# Shaping a nanobody against the phosphocarrier protein HPr

The target is HPr, a small phosphocarrier protein of the bacterial sugar phosphotransferase system. The site is a mostly helical face with a nonpolar middle, basic residues on one side and an acidic stretch on the other.

Target sequence: MYEKTVVVKNKTGLHARPAAMFVQTANKFKSEIFIEKEGKKVNAKSIMGVMSLAVSQGTTITISAQGEDEKDAVEALVELVESKFGEE

Starting nanobody: EVQLVESGGGVVQPGGSLRLSCAASGFIFSNLPMYWYRQAAGIERELIAAIYIRGRTHYVDSVKGRFTISRDNSENTMYLQMNSLRAEDTGLYYCARFDYEEDGGDVRIYDIWGQGTLVTVSS

Backbone model:
């Protein structure tokens, strides 16, 4: 199991486009992947799950994965968050 | 509008090399991840490599160490350098980009694909 914590800094947080990009990226990996906000943990491969967290700008999230590509999965998703999903 | 055009495919002997290109237009290339997929006859398209917004790369095990994905944001072009090619690498190679649709609060995720470029590895 591998996990990292990151702060969401893009203005829209995990709304429509960022959430979709996050979920699509997660689905490229074989590992089980989770995203957690304030004790609520959901499947990062579920668009409904990720949207339900209502992650906003300034929120700290934990991304965790379990599987053969767990490190690559977490690192890719952390980079996506740190790049602000290509947004401002 | 949005277009992805793959090129560089061809016939090559085992152990050979090819460089594929994906020319992108109609969108901001630099602000999203890009992917290479391949499809062998009778098999679903499979992800083989990804390159992310800040240049982090990912490869499936079967190509790791042999293939290199890269992007040139100034040219709106993604590349796949394929070395030490094997017969099992034969297939149609697609580049892909992320897309989504939002309708009434529902979000749907899908990819936009190019037409593909054929790579044949045969002795």
């Amino acid at each position: 199991m591998y996990e990292k914590t990151v702060v969401v800094k893009n203005k829209t947080g995990l709304h429509a486009r960022p959430a979709a990009m996050f979920v699509q990226t997660a689905n490229k990996f074989k590992s089980e992947i989770f995203i957690e906000k304030e004790g609520k943990k959901v499947n990062a491969k579920s668009i409904m799950g990720v949207m339900s967290l209502a992650v906003s700008q300034g929120t700290t999230i934990t991304i965790s994965a379990q599987g053969e590509d767990e490190k690559d999965a977490v690192e890719a998703l952390v980079e996506l968050v740190e790049s602000k999903f290509g947004e401002e | 509008e949005v277009q992805l055009v793959e090129s560089g495919g061809g016939v090559v002997q085992p152990g050979g090399s090819l460089r594929l290109s994906c020319a992108a237009s109609g969108f901001i290339f630099s602000n999203l991840p890009m992917y290479w997929y391949r499809q062998a006859a009778g098999i679903e398209r499979e992800l083989i490599a990804a390159i992310y917004i800040r240049g982090r790369t990912h490869y499936v095990d079967s190509v790791k160490g042999r293939f290199t994905i890269s992007r040139d944001n100034s040219e709106n072009t993604m590349y796949l350098q394929m070395n030490s090619l094997r017969a099992e690498d034969t297939g149609l190679y697609y580049c892909a980009r992320f897309d989504y649709e939002e309708d009434g609060g529902d979000v749907r995720i899908y990819d936009i694909w190019g037409q593909g470029t054929l790579v044949t590895v045969s002795s």

Every structure and outcome here comes from a model's prediction, not from an experiment. Numbering is sequential along each chain, with no antibody scheme applied.

At the start, the nanobody's CDR1 lies against HPr Arg17, Met21 and Gly86, and CDR2 follows the helix bearing HPr Glu75, Glu79 and Glu82. CDR3 covers the surface around HPr Ala20 and Gln24, while framework residues meet HPr Lys28. All substitutions are in the nanobody, and each round is built on and compared with the baseline, the best design so far.

## Round 1: Arg54→Leu

Arg54→Leu is predicted to be favorable against HPr. In CDR2, the arginine lies along HPr Glu79, Glu82 and Ser83 and hydrogen-bonds to the Glu82 backbone, but forms no salt bridge. Leucine keeps the packing on Glu79 and Ser83 and adds a backbone hydrogen bond to Glu79. A compact side chain may let the loop settle better on the helix. Leu54 enters the baseline.

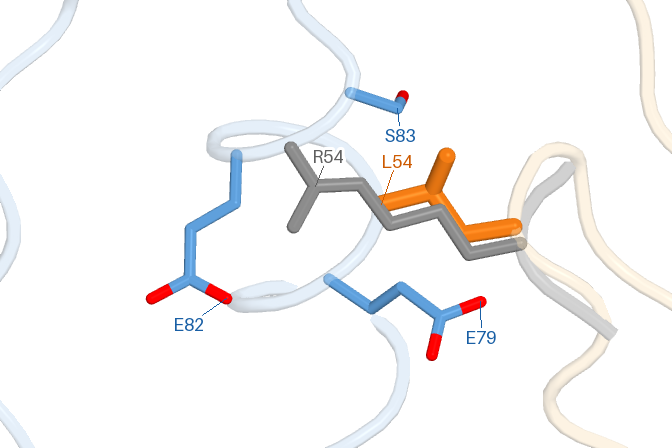
Arg54→Leu beside HPr Glu79, Glu82 and Ser83, with the old side chain gray, the new one orange and target residues blue. In every panel, a dashed line is a polar contact in that particular model; the text counts only contacts that most of the models share.

## Round 2: Asn31→Ser

Predicted affinity for Asn31→Ser is essentially unaltered. This CDR1 asparagine rests on HPr Gly86 and makes a backbone hydrogen bond to HPr Arg17. Serine keeps only the Gly86 contact, which suggests the bond is worth little. The baseline keeps Asn31.

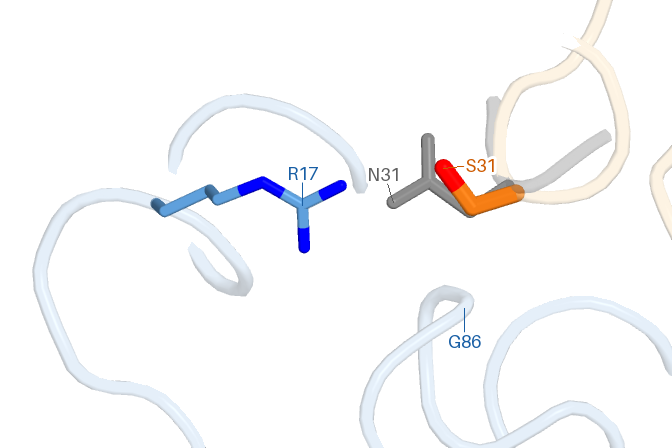
Asn31→Ser with HPr Arg17 and Gly86.

## Round 3: Asn31→Gly

Asn31→Gly is modelled as probably a neutral change. Glycine gives up both the hydrogen bond and the packing, merely grazing HPr Arg17, Met21, Phe85 and Gly86. This side chain seems to carry little of the interface, and the baseline stays.

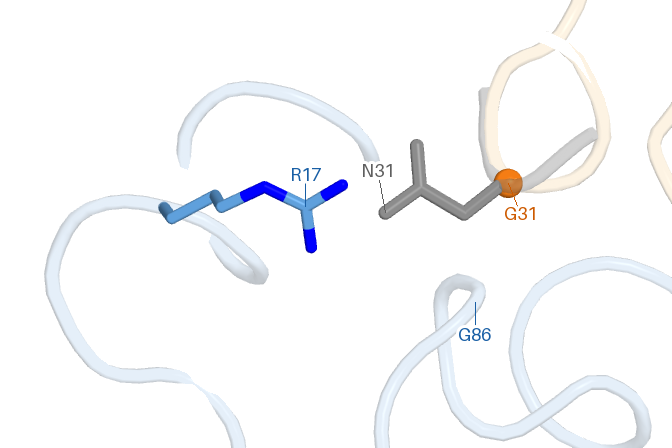
Asn31→Gly with HPr Arg17 and Gly86.

## Round 4: Ile53→Gln

Ile53→Gln is computed to be unfavorable against HPr. The CDR2 isoleucine sits against HPr Ser83 and Phe85, whereas glutamine only brushes these and their neighbours. The nanobody's Asn31 also loses its bond to HPr Arg17. A flexible polar amide is probably a poor match for this largely nonpolar patch, and Ile53 stays.

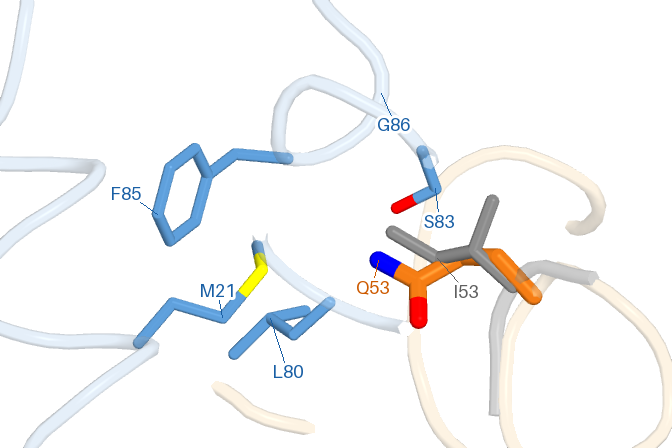
Ile53→Gln among HPr Met21, Leu80, Ser83, Phe85 and Gly86.

## Round 5: Leu32→Asp + Ile53→Arg + Tyr100→Phe

Predicted affinity for Leu32→Asp + Ile53→Arg + Tyr100→Phe is severely compromised. In the baseline, CDR1's Leu32 hardly reaches the target, Ile53 meets HPr Ser83 and Phe85, and CDR3's Tyr100 covers HPr Ala16, Arg17 and Ala20. The variant cannot be placed reliably, so there are no new contacts to read. New charges at hydrophobic positions are a plausible cause, but the round isolates none of the substitutions, and all are dropped.

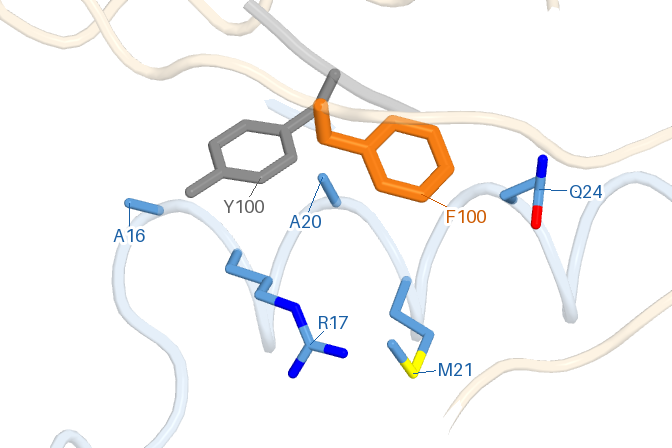
Tyr100→Phe, with the variant laid onto the baseline pose, near HPr Ala16, Arg17, Ala20, Met21 and Gln24.

## Round 6: His58→Asp

His58→Asp probably makes a much worse binder, as modelled. The CDR2 histidine leans on HPr Phe29, and with aspartate the complex has no dependable arrangement. The likely trouble is that a ring suited to phenylalanine gives way to a carboxylate near HPr Asp72. The baseline is unchanged.

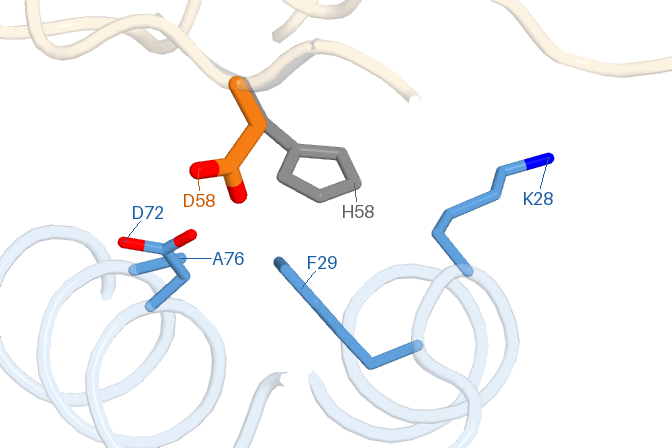
His58→Asp, overlaid on the baseline pose, with HPr Lys28, Phe29, Asp72 and Ala76.

## Round 7: Tyr100→Ile

Against HPr, Tyr100→Ile is predicted to be unfavorable. Isoleucine still touches HPr Arg17 and Ala20 but no longer reaches Ala16. The nanobody also loses the bond from Asn31 to HPr Arg17 and the packing of Ile109 on HPr Ile47. A broad ring seems to cover this helix surface better than a short branched chain, and Tyr100 remains.

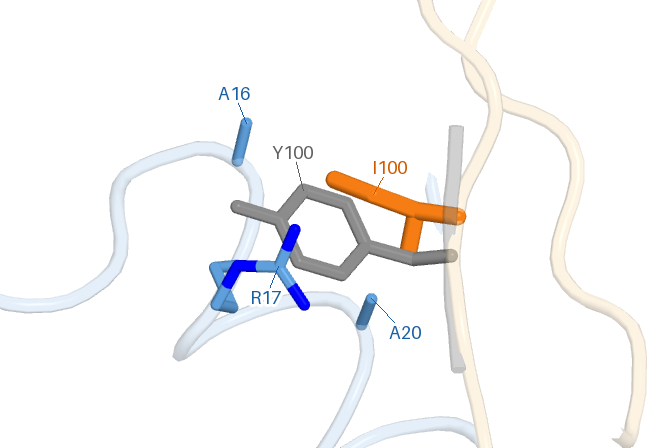
Tyr100→Ile with HPr Ala16, Arg17 and Ala20.

## Round 8: Leu54→Tyr + Arg56→Asn + Asp111→Asn

Computed affinity for Leu54→Tyr + Arg56→Asn + Asp111→Asn is badly compromised. Beforehand, Leu54 rests on HPr Glu79 and Ser83, and its CDR2 neighbour Arg56 forms salt bridges with HPr Glu75 and Glu79. CDR3's Asp111 pairs with HPr Lys28 and hydrogen-bonds to HPr Gln24. The variant yields no trustworthy pose, so lost charge pairing cannot be separated from added bulk. None of it is kept.

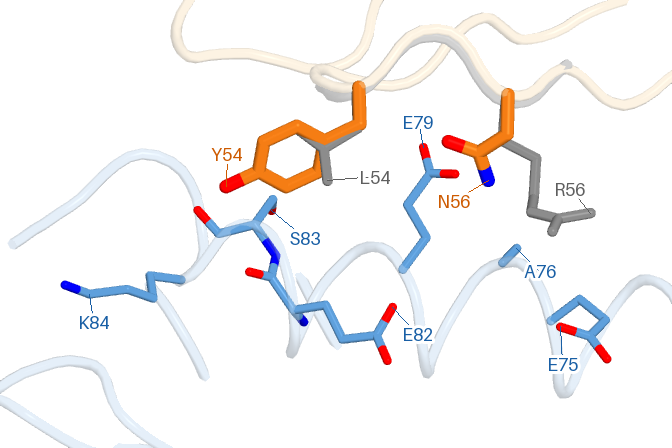
Arg56→Asn + Leu54→Tyr, overlaid on the baseline pose, along HPr Glu75, Ala76, Glu79, Glu82, Ser83 and Lys84.

## Round 9: Ile53→Phe

Ile53→Phe is expected to give a much worse binder. The ring retains HPr Ser83 and Phe85 and adds HPr Met21, Leu80 and Gly86, but its neighbours pay. In the nanobody, Asn31 leaves HPr Gly86, Tyr52 leaves HPr Ala76, and Leu54 loses its backbone bond to HPr Glu79. Phenylalanine may act as a wedge, gaining contacts while lifting the loops around it. Ile53 stays.

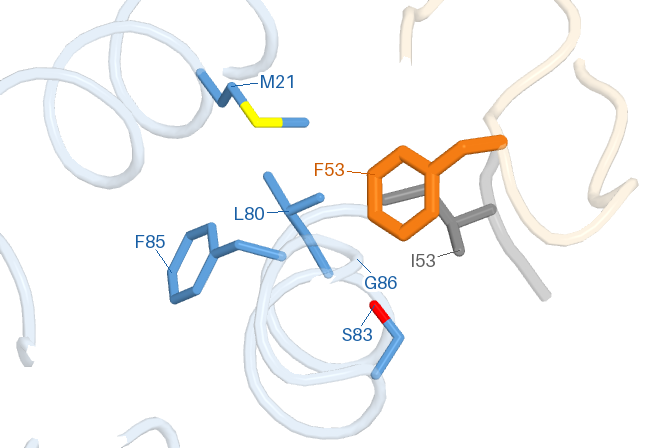
Ile53→Phe among HPr Met21, Leu80, Ser83, Phe85 and Gly86.

## Round 10: Tyr52→Asn + Gly55→Lys + Phe98→Tyr

Tyr52→Asn + Gly55→Lys + Phe98→Tyr is predicted to be strongly unfavorable against HPr. In the baseline's CDR2, Tyr52 lies on HPr Thr25 and Ala76, and Gly55 makes a backbone bond to HPr Glu79. CDR3's Phe98 covers HPr Ala20, Met21 and Gln24. The variant's placement is too uncertain to interpret. Losing a ring or a flexible glycine could unsettle CDR2, though the new hydroxyl at 98 cannot be excluded. The set is discarded.

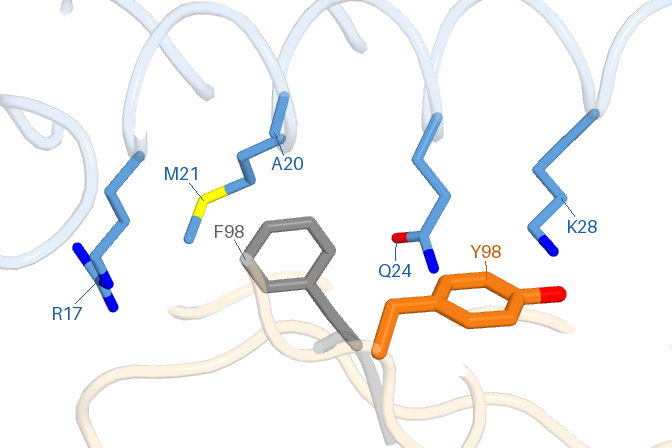
Phe98→Tyr, overlaid on the baseline pose, with HPr Arg17, Ala20, Met21, Gln24 and Lys28.

## Round 11: Leu54→Tyr

Modelled affinity for Leu54→Tyr is compromised. Tyrosine preserves leucine's backbone bond to HPr Glu79 and its packing on Glu79 and Ser83, and even adds HPr Glu82, so the contacts do not explain the loss. The setback is smaller than in round 8, suggesting that at least one of the other substitutions there also hurts. Leu54 stays.

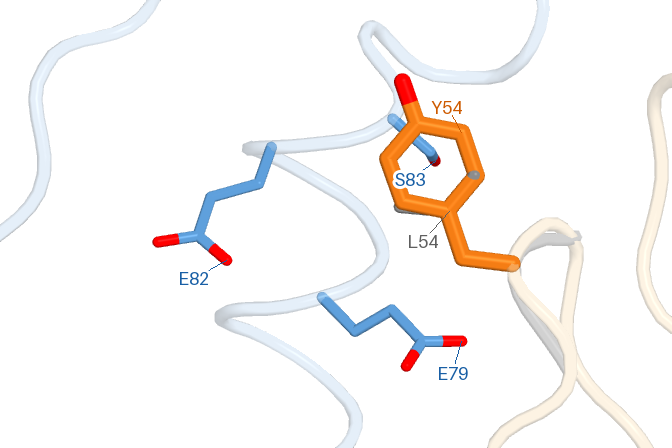
Leu54→Tyr beside HPr Glu79, Glu82 and Ser83.

## Round 12: Tyr52→Leu + Arg56→Asn + Ile109→Trp

Tyr52→Leu + Arg56→Asn + Ile109→Trp is modelled as probably a far worse binder. It removes the ring at 52 and the salt bridges at 56, and puts a large indole where CDR3's Ile109 fits among HPr Ala20, Val23, Gln24 and Ile47. No convincing pose emerges. Crowding under CDR3 and a looser CDR2 are both possible, and the baseline stands.

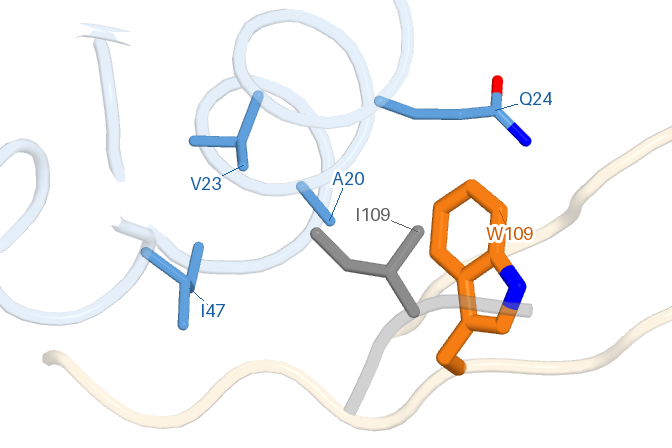
Ile109→Trp, overlaid on the baseline pose, with HPr Ala20, Val23, Gln24 and Ile47.

## Round 13: Pro33→Phe

Pro33→Phe is computed to be highly unfavorable against HPr. The CDR1 proline sits on HPr Met21, and phenylalanine extends that contact to HPr Leu80. However, the nanobody's Tyr35 loses its hydrogen bond and packing with HPr Gln24, and Asn31 comes off HPr Gly86. As in round 9, a large central ring appears to displace its neighbours, and proline's stiffness may be missed too. Pro33 remains.

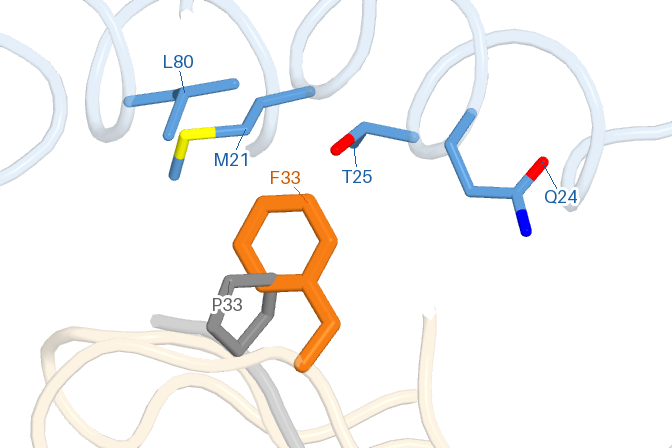
Pro33→Phe with HPr Met21, Gln24, Thr25 and Leu80.

## Round 14: Arg56→Leu

Predicted affinity for Arg56→Leu is improved. Leucine gives up the salt bridges to HPr Glu75 and Glu79, yet keeps the packing on Glu75, Ala76 and Glu79 and the backbone bond to Glu79. Elsewhere in the nanobody, Asn31 gains a hydrogen bond to HPr Arg17, Leu54 reaches HPr Glu82, and His58 reaches HPr Asp72.

Exposed salt bridges often barely repay the cost of shedding water and ordering a long side chain. That may be why this acidic helix again takes leucine over arginine. Leu56 joins the baseline.

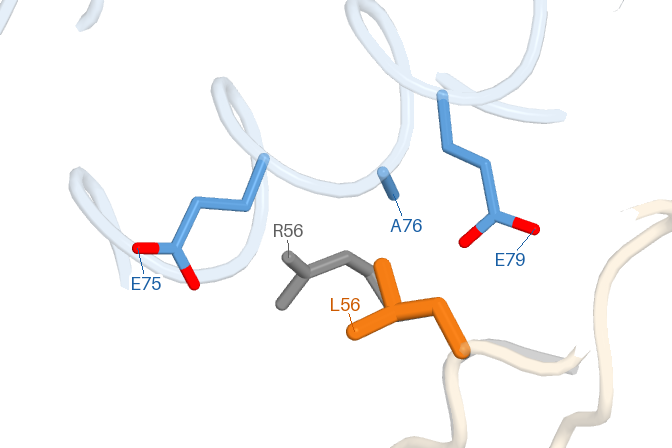
Arg56→Leu beside HPr Glu75, Ala76 and Glu79.

## Round 15: Tyr100→Phe

Tyr100→Phe is expected to be a neutral change. Phenylalanine covers HPr Ala16, Arg17 and Ala20 just as tyrosine does. Taken with round 7, this suggests that the ring matters and the hydroxyl does not. It also points suspicion in round 5 toward the charged substitutions. The baseline keeps Tyr100.

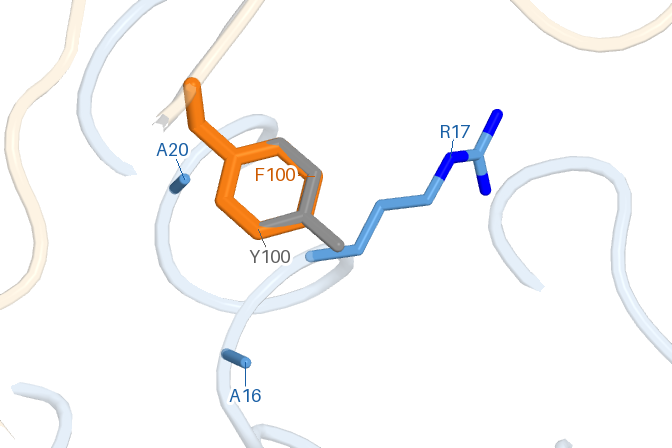
Tyr100→Phe with HPr Ala16, Arg17 and Ala20.

## Round 16: His58→Tyr + Phe98→Pro + Asp106→Phe

His58→Tyr + Phe98→Pro + Asp106→Phe is predicted to be favorable against HPr. Tyr58 lies on HPr Phe29 and Asp72, as histidine does. Pro98 surrenders the ring's packing on HPr Ala20, Met21 and Gln24, only skimming the last, and CDR3 position 106 has no stable target contact before or after.

The nanobody's Tyr110 gains a backbone bond to HPr Gln24, while Tyr35 loses its hold on that glutamine and Leu56 leaves HPr Ala76. Proline may reshape CDR3, or the larger ring at 58 may fit better, but the contacts do not settle the cause. All three substitutions are carried forward.

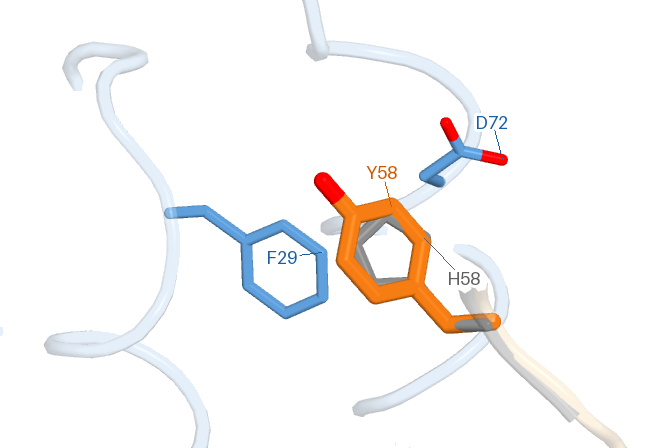
His58→Tyr with HPr Phe29 and Asp72.

## Round 17: Asp99→Gly

Computed affinity for Asp99→Gly is about the same. Either residue at this CDR3 position makes a backbone hydrogen bond to HPr Gln24, so the carboxylate appears dispensable. Asp99 stays in the baseline.

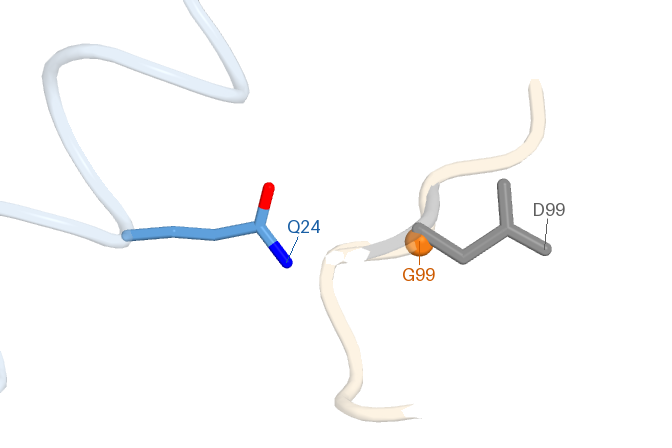
Asp99→Gly beside HPr Gln24.

## Round 18: Asn31→Val + Ile53→Gln + Val107→Ile

Asn31→Val + Ile53→Gln + Val107→Ile is modelled as probably a worse binder. Val31 keeps HPr Gly86 but loses the bond to HPr Arg17. Gln53 retains HPr Ser83, while giving up HPr Phe85 and the backbone bond that Ile53 now makes to HPr Glu79. In CDR3, Ile107 adds HPr Ala16 to valine's contacts with HPr Ile47 and Met51, and the nanobody's Tyr52 picks up HPr Glu79. Gln53 is the natural suspect, since it hurts alone in round 4, albeit on an earlier baseline. The set is dropped.

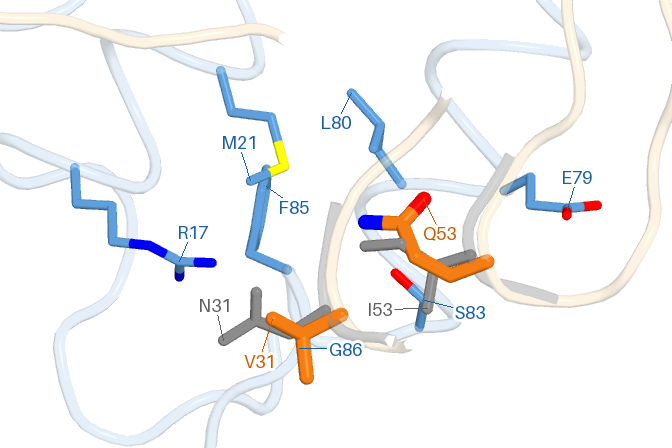
Ile53→Gln + Asn31→Val with HPr Arg17, Met21, Glu79, Leu80, Ser83, Phe85 and Gly86.

## Round 19: Tyr52→Ser

Tyr52→Ser is predicted to be strongly unfavorable against HPr. Serine trades the ring's packing on HPr Thr25 and Ala76 for a hydrogen bond to HPr Glu79. The nanobody's Gly55 and Leu56 lose their backbone bonds to that glutamate, and Leu54 leaves HPr Glu82, although Leu32 gains HPr Met21. The tyrosine probably braces CDR2 so that its backbone can engage Glu79. Tyr52 is retained.

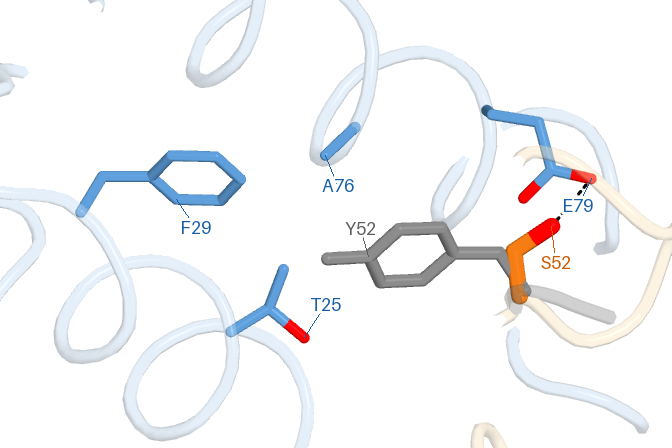
Tyr52→Ser with HPr Thr25, Phe29, Ala76 and Glu79.

## The resulting design

The best design is the baseline from round 16, carrying Arg54→Leu + Arg56→Leu + His58→Tyr + Phe98→Pro + Asp106→Phe. It is predicted to bind far better than the starting nanobody, and its interface is modelled with confidence.

Final nanobody: EVQLVESGGGVVQPGGSLRLSCAASGFIFSNLPMYWYRQAAGIERELIAAIYILGLTYYVDSVKGRFTISRDNSENTMYLQMNSLRAEDTGLYYCARPDYEEDGGFVRIYDIWGQGTLVTVSS

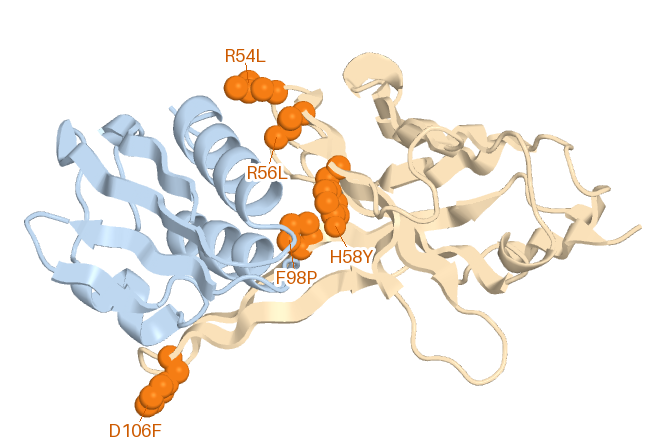
The whole final complex, with HPr pale blue, the nanobody pale orange and side chains that differ from the start as orange spheres.

## What HPr wants from a binder

The predictions favor a CDR2 whose backbone, from 53 through 56, hydrogen-bonds to HPr Glu79, with medium-sized aliphatic side chains around it. That means isoleucine at 53 against HPr Ser83 and Phe85, and leucine at 54 and 56, even though the acidic surface seems to invite arginine.

They also favor rings at particular nanobody positions: tyrosine at 52 over HPr Thr25 and Ala76, histidine or tyrosine at 58 on HPr Phe29, and tyrosine or phenylalanine at 100 across HPr Ala16, Arg17 and Ala20. Compact Pro33 suits HPr Met21. The nanobody's Val107 and Ile109 supply nonpolar packing, and its Tyr37 and Asp111 hold HPr Lys28, though none of these four is tested alone. Its side chains at 31 and 99 appear to matter little.

The predictions argue against large rings at nanobody positions 33, 53 and 54, a polar residue at 53, an acid at 58, and removing the ring at 52 or 100. Extra contacts at one position are a poor guide here, because a side chain can touch more of HPr while its neighbours lose their grip.